Substitutions in an antibody Fv against a Dysgonomonas DUF2693 protein

The target was a DUF2693 domain-containing protein from Dysgonomonas, possibly a single domain of it. The antibody's site covered strand residues and neighbouring parts of helices and loops.

Target sequence: MAQILAKKVQKISWTDTIRGMKAGQTLYCTLKERLSVASRLSDYKKRHPEVEFSDWREIEPDKYAITCKKNCNDE

Starting antibody: VH: EVQLVESGGGLVQPGRSLRLSCAASGFTIDDSYMHWARQVPGKGLEWVSGIYLDIDIKEYADSVKGRFAMSRDNAKNSLYLEMNSLRTEDTALYYCAKAEGPAYIINGFGMDVWGQGTTVTVSS VL: DIQMTQSPSSLSASVGDRVTITCRASQSVFKFLSWYQQKPGKAPKLLINSASTLESGVPPWFSGSGSGTDFTLTISSLQPEDFATYYCQQNLTPPFTFGQGTKVEIK

Here is the predicted structure of the unmutated complex.
Amino acid sequence: MAQILAKKVQKISWTDTIRGMKAGQTLYCTLKERLSVASRLSDYKKRHPEVEFSDWREIEPDKYAITCKKNCNDE
Amino acid sequence: EVQLVESGGGLVQPGRSLRLSCAASGFTIDDSYMHWARQVPGKGLEWVSGIYLDIDIKEYADSVKGRFAMSRDNAKNSLYLEMNSLRTEDTALYYCAKAEGPAYIINGFGMDVWGQGTTVTVSS
Amino acid sequence: DIQMTQSPSSLSASVGDRVTITCRASQSVFKFLSWYQQKPGKAPKLLINSASTLESGVPPWFSGSGSGTDFTLTISSLQPEDFATYYCQQNLTPPFTFGQGTKVEIK
């Protein structure tokens, strides 16, 4: 499905998505995507130990959410 | 050019059903959070429902929950609002809109692209 | 649900006037508040995102401010094309509620 539709290169990377989140914003993804997001978030937290994100929540089967509590560019 | 075109409005009796369509062009609806909003003529805006189509995250206002359902047709790049058990208070101009912002983040952004709306009249 | 209350419900003003419209949320929405302009017979137009960020093509005499529960839309010098109804909307959590609107009319 995805490879036939419009190119995913138009979406920004997981790292850029995480970097752009403000306190109060929530990222939603599938279980497969969560593995990648969690890896990028772990690397991001090492570089920016001041950031805070919620625990992962399962909203429905195969639907996960994580909320930004504090990020580097919060104002 | 990003555009949204609503259709499927009309005059229906209370208790009946109607399906609205929102055809999108210039972007893939899966990549955005999509909204339905409505407005009674001469009155204010009311948020109806929203969906992040890529992973099927749906939310509905309490006033329509259980009666309205959203669906999509990816081949037509279209979002649908199935409206069941219609009431006179559902009479309004219905808008489809696209949230500003990146994929995967469903809150924190305004609705930057709107259609022209389609009118639903629920009357005996 | 987060209720959004706009003030005033309507106002009359002359070209060149400074117009201030306020929006109050029933609980903090951080900076996640949008302002829209709507003219009769037209769809709403997003003016301001994230409390204070002007959308592309919006005239510079519009500005937004605030965070938490209290927000303000300011039209620093009202132009003839700015007579319209203005709405705020919180974007923090569904339902993404609108304020009841503020009609700006020619005096």

All structures and outcomes here came from computational prediction and assessment of the interface, not from measurement. Antibody residues carry H: for the heavy chain or L: for the light chain, numbered sequentially along each chain rather than by an antibody scheme. Unprefixed residues are the target's.

In the starting model, CDR-H3 lay along the strand from G24 to C29. CDR-H2 met Y28 and K63, while the light chain covered K22 to Q25. This antibody was the first baseline, the best design so far, on which the next was built.

The first design combined H:D56->E, H:I105->S, H:F109->Q and L:F32->Y, and ranked far worse. No reliable pose emerged. H:I105 had rested against T17, M21, Q25 and L27, a partly hydrophobic patch that a small polar serine would probably fill poorly, though any of the substitutions could have contributed.

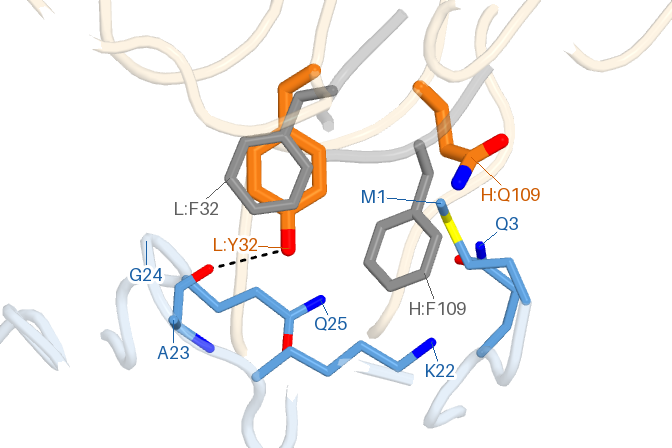
L:F32->Y and H:F109->Q near K22 to Q25, with old side chains in gray, new ones in orange and target residues in blue. These views use one predicted model apiece and draw its polar contacts as dashes; a bond that most other predictions lack is treated as absent in the text.

With H:D30->N, H:D56->N, H:N107->H and L:L92->I, predicted binding was much weaker. The antibody could not be placed with confidence. H:N107 had hydrogen-bonded to the backbone of G24 and T26, an arrangement that a histidine ring may not reproduce.

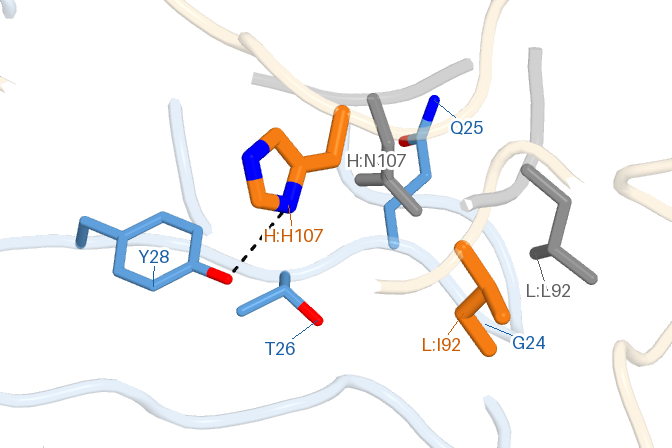
H:N107->H and L:L92->I beside G24, Q25, T26 and Y28.

H:P102->A, H:A103->M, H:Y104->F and H:F109->W left predicted binding about unchanged, so the baseline stayed. Phenylalanine lost the tyrosine's hydrogen bonds to K11 and E33 but kept its packing against W14 and E33 and its backbone bond to Y28. The pose shifted, and methionine met I12 where alanine had met K11. The hydroxyl seemed dispensable, unless other changes offset its loss.

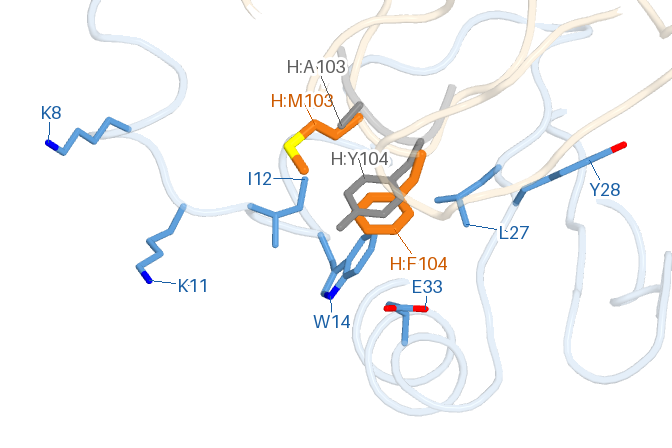
H:Y104->F and H:A103->M among K11, I12, W14, Y28 and E33.

H:I106->T alone ranked better and became the baseline. Threonine preserved the contact with Y28 and added a backbone-to-backbone hydrogen bond with T26. Both side chains are beta-branched and suit an extended chain, but the smaller one may have let the loop settle closer to the target strand.

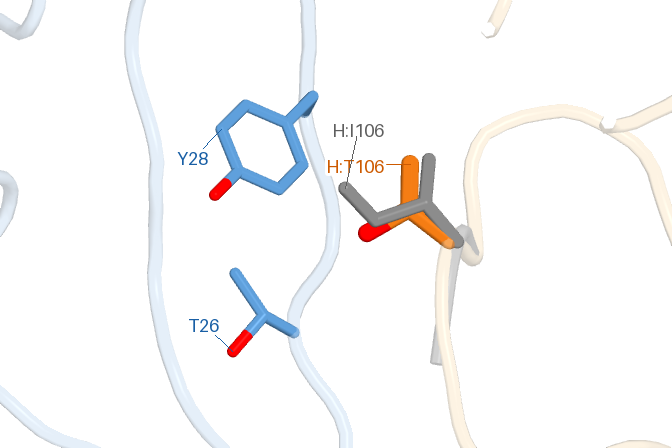
H:I106->T next to T26 and Y28.

Together, H:F27->M, H:I105->Q, H:N107->W and L:F30->Y were predicted to destabilize the complex greatly. The pose was uncertain. Plausibly, glutamine was too polar for the M21 and L27 patch, or tryptophan too large for the place where asparagine had bonded to the strand.

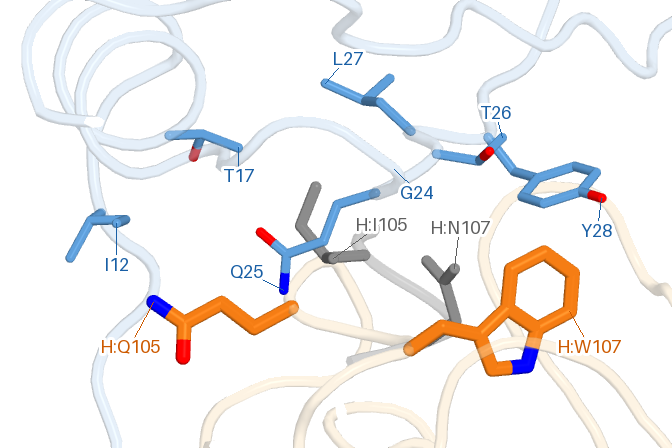
H:I105->Q and H:N107->W laid onto the earlier design's pose, near T17 and G24 to Y28.

The single substitution H:I55->V ranked far worse. Isoleucine had packed against Y28 and C29 while its backbone hydrogen-bonded to K63; valine only leaned on K63. In this setting, a side chain shorter by one carbon apparently no longer reached the strand.

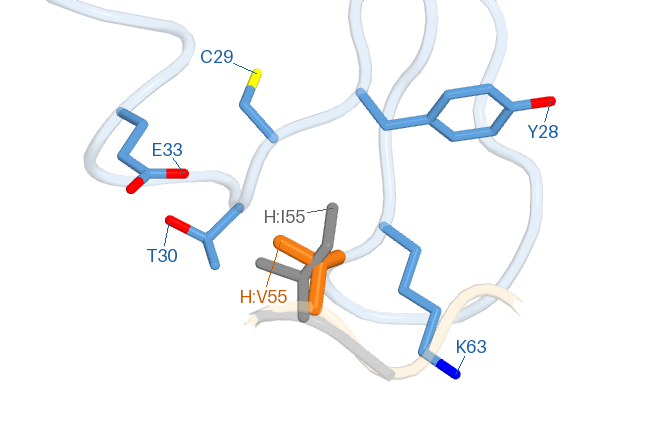
H:I55->V with Y28, C29, T30 and K63.

H:Y52->L reduced predicted binding. The tyrosine had made no lasting contact with the target, whereas leucine touched Y28, so the contacts did not explain the loss.

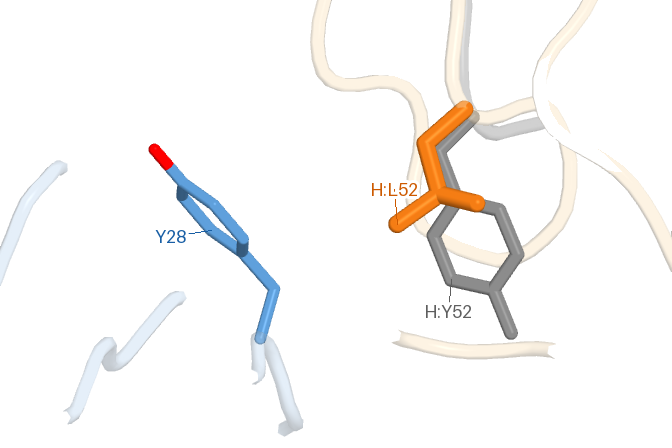
H:Y52->L beside Y28.

After H:F109->L, predicted binding was much weaker. The phenylalanine had only grazed Q25, yet without it no dependable pose was found. So small a contact could hardly account for this; the ring may instead have supported the shape of CDR-H3.

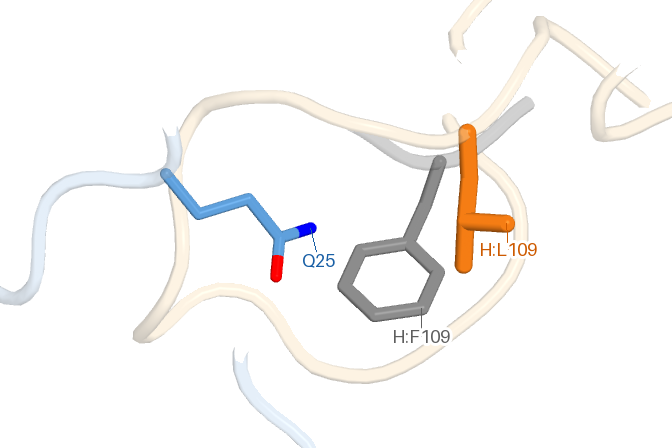
H:F109->L near Q25.

A design carrying H:G26->D, H:D31->A, H:I105->Y and H:N107->S ranked far worse, and its binding mode was unresolved. Tyrosine may have crowded the patch that isoleucine fitted, while serine may have been too short to bridge G24 and T26.

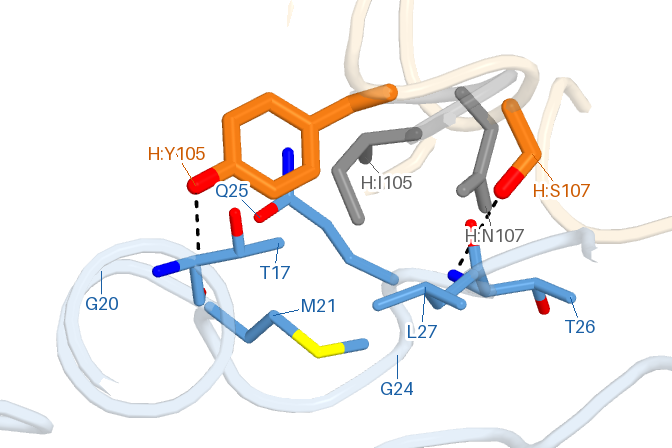
H:I105->Y and H:N107->S among T17, M21 and G24 to L27.

H:D54->K, H:A103->P, H:T106->I and L:F30->Y improved predicted binding and formed the new baseline, undoing the earlier threonine substitution. Lysine made no stable contact, but the change removed a negative charge close to E33, probably easing repulsion. Proline brushed I12 and T17, and L:Y30 lay against A23 and G24, where phenylalanine had scarcely reached A23. In the shifted pose, H:I55 gained T30 and H:Y104 gained I12 and C29, although the backbone bonds from H:106 to T26 and H:55 to K63 were lost. No single substitution could be credited.

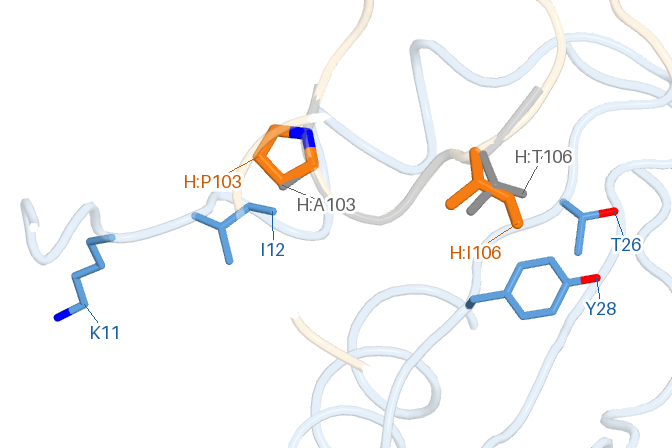
H:T106->I and H:A103->P with K11, I12, T26 and Y28.

Next, H:I55->V, H:I57->F, L:K31->S and L:F96->Y were predicted to stabilize the complex, and all were carried forward. Valine kept Y28, gave up C29 and T30, and restored the backbone bond to K63. Phenylalanine left K63 but offered Y28 an aromatic partner. Neither new light-chain residue held a target contact. Elsewhere, H:P103 now packed against I12, H:Y104 against L27 and H:I106 against T26. Valine had been costly alone, so its effect probably depended on the pose or its neighbours.

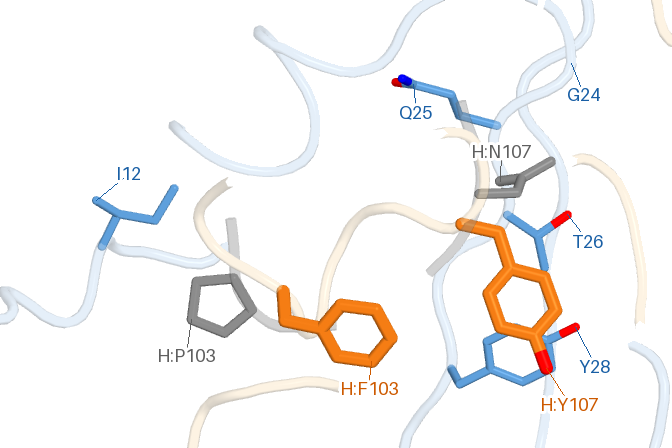
H:N107->Y and H:P103->F near I12, G24, Q25 and T26.

That pairing of H:N107->Y and H:P103->F belonged to a separate design, made just before the one above, which also carried H:D30->W and H:F109->L. It ranked far worse than the baseline of that time and gave no trustworthy pose. It removed the asparagine's strand-binding amide and repeated a leucine substitution already damaging on its own, either of which might have sufficed. The later designs were built on the baseline with H:V55 and H:F57.

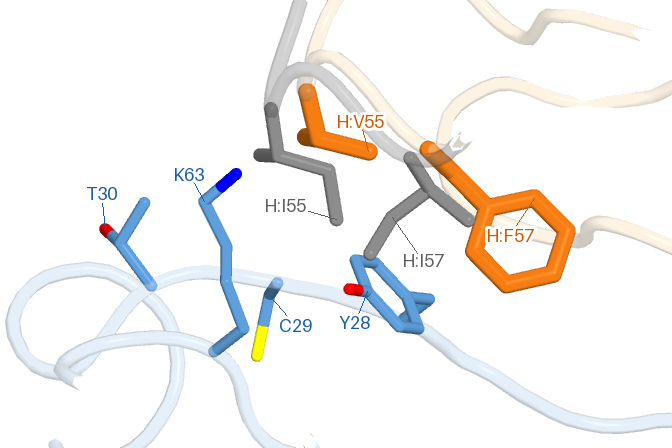
H:I55->V and H:I57->F beside Y28, C29, T30 and K63.

H:D56->S, H:Y104->R, H:I106->F and L:L92->R sharply reduced predicted binding. H:R104 formed a salt bridge with E33 but lost the tyrosine's packing against L27 and C29. H:F106 kept the backbone bond to T26, which the baseline had regained, yet no longer packed against T26 or Y28, and L:R92 left G24. A favourable charge pair apparently could not repay the lost fit.

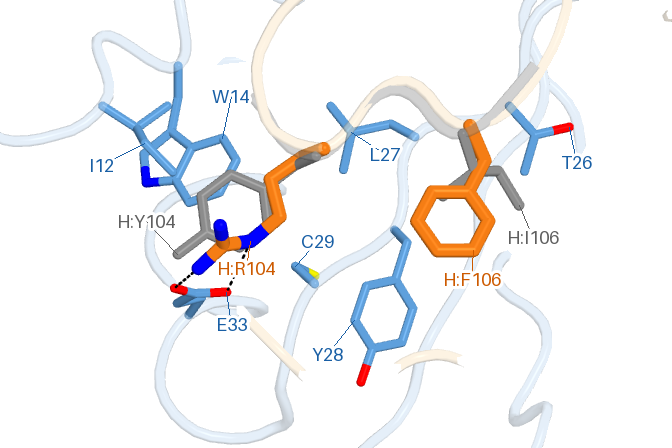
H:Y104->R and H:I106->F among W14, T26 to C29, and E33.

The combination of H:D56->N, H:Y104->S, H:I106->L and H:F109->Y ranked far worse. Serine still touched W14 and hydrogen-bonded to the Y28 backbone, but L27, C29 and E33 were out of reach. Leucine lost T26, and as the pose moved, H:V55 left Y28 and H:P103 left I12. Hydrogen bonding seemed a poor replacement for the ring's broad surface.

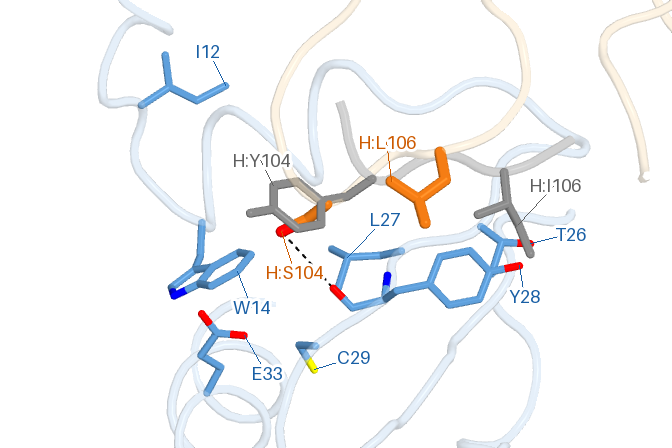
H:Y104->S and H:I106->L with I12, W14, T26 to C29, and E33.

Predicted binding was much weaker with H:F57->L, H:Y104->H, H:I105->T and H:G108->A. No pose was secure enough to read. Smaller, more polar residues at H:104 and H:105 may have packed less well, and replacing glycine may have strained the loop.

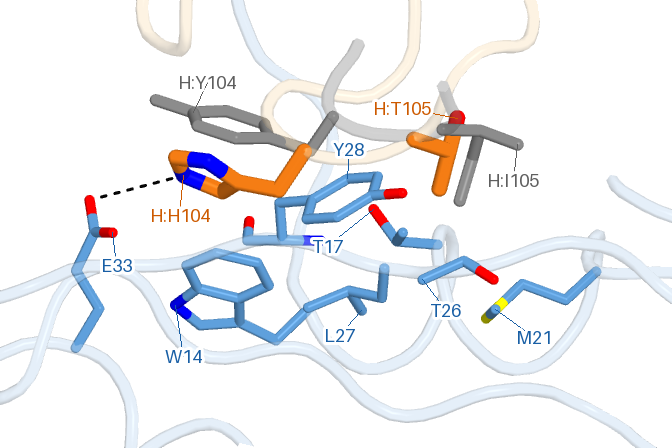
H:Y104->H and H:I105->T near W14, T17, M21, L27 and E33.

H:F57->G, H:Y104->H, H:I106->N and L:Y30->W were predicted to destabilize the complex severely, leaving its geometry in doubt. H:F57 and H:I106 had both pressed on Y28, and glycine and asparagine would offer that ring little nonpolar surface.

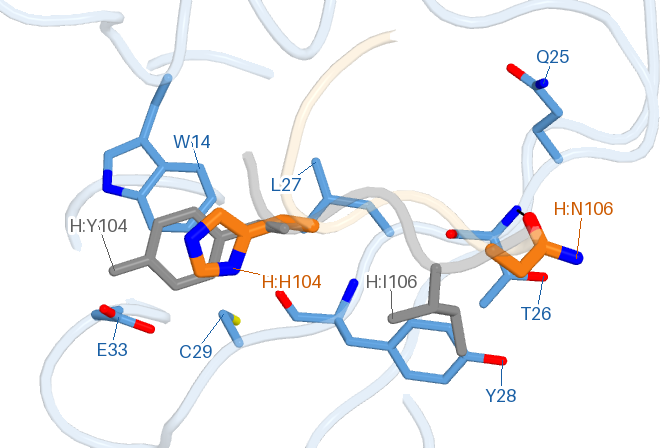
H:Y104->H and H:I106->N beside W14, T26, Y28 and E33.

With H:F57->V, H:P103->L, H:N107->T and L:Y30->V, the design ranked far worse and had no convincing placement. Threonine is polar but lacks asparagine's amide, and the valines removed rings from beside Y28 and A23. Any of these losses could have mattered.

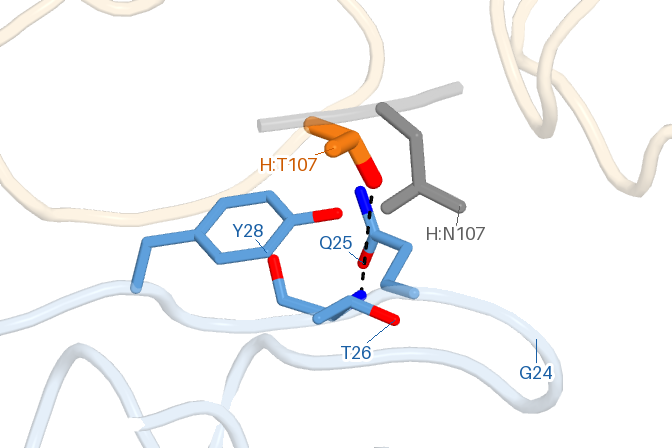
H:N107->T next to G24, Q25, T26 and Y28.

H:P103->M, L:Y30->F, L:P94->A and L:Y96->F ranked about level with the baseline, which was retained. Methionine kept the I12 contact, and L:F30 still covered A23 and G24, suggesting that the ring mattered more than its hydroxyl. L:94 and L:96 remained without stable contacts, while H:V55 gained C29 and T30 with no clear net benefit.

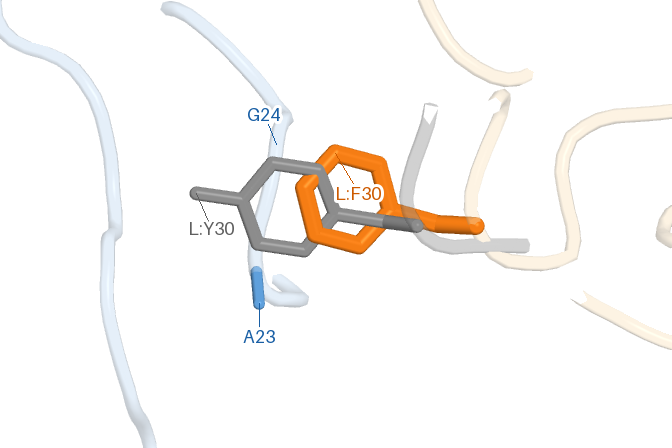
L:Y30->F beside A23 and G24.

The best design overall carried H:D54->K, H:I55->V, H:I57->F, H:A103->P, L:F30->Y, L:K31->S and L:F96->Y. It ranked far better than the start, with a confidently predicted interface.

Its sequence: VH: EVQLVESGGGLVQPGRSLRLSCAASGFTIDDSYMHWARQVPGKGLEWVSGIYLKVDFKEYADSVKGRFAMSRDNAKNSLYLEMNSLRTEDTALYYCAKAEGPPYIINGFGMDVWGQGTTVTVSS VL: DIQMTQSPSSLSASVGDRVTITCRASQSVYSFLSWYQQKPGKAPKLLINSASTLESGVPPWFSGSGSGTDFTLTISSLQPEDFATYYCQQNLTPPYTFGQGTKVEIK

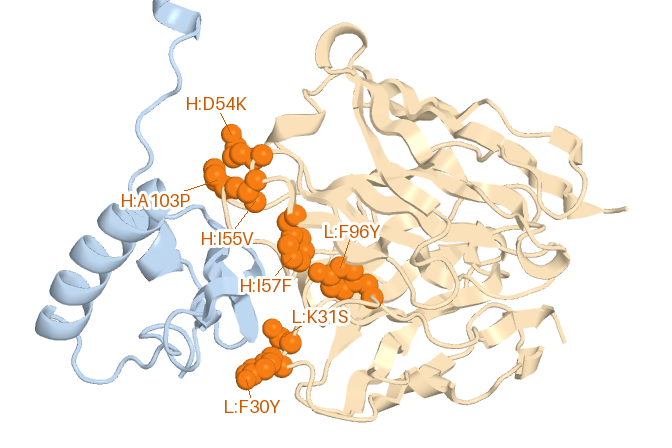
The whole final complex, with the target in pale blue, the antibody in pale orange and side chains that differ from the start as orange spheres.

The predictions favoured a CDR-H3 that paired its backbone with T26 and Y28. Along it, they preferred a large aromatic ring at H:104 against W14 and E33, isoleucine at H:105 on the M21 and L27 patch, beta-branched isoleucine or threonine at H:106, and asparagine at H:107 for the backbone of G24 and T26. Around this core, they favoured proline or methionine at H:103 by I12, hydrophobic residues at H:55 and H:57 against Y28, and aromatic L:30 and L:32 with leucine at L:92 around G24.

They argued against replacing H:Y52 or H:F109 with leucine despite their sparse contacts, against small or charged residues at H:104, and possibly against an acid at H:54 near E33. Every design that altered H:I105 or H:N107 lost a reliable pose, although those substitutions, like most here, never came alone.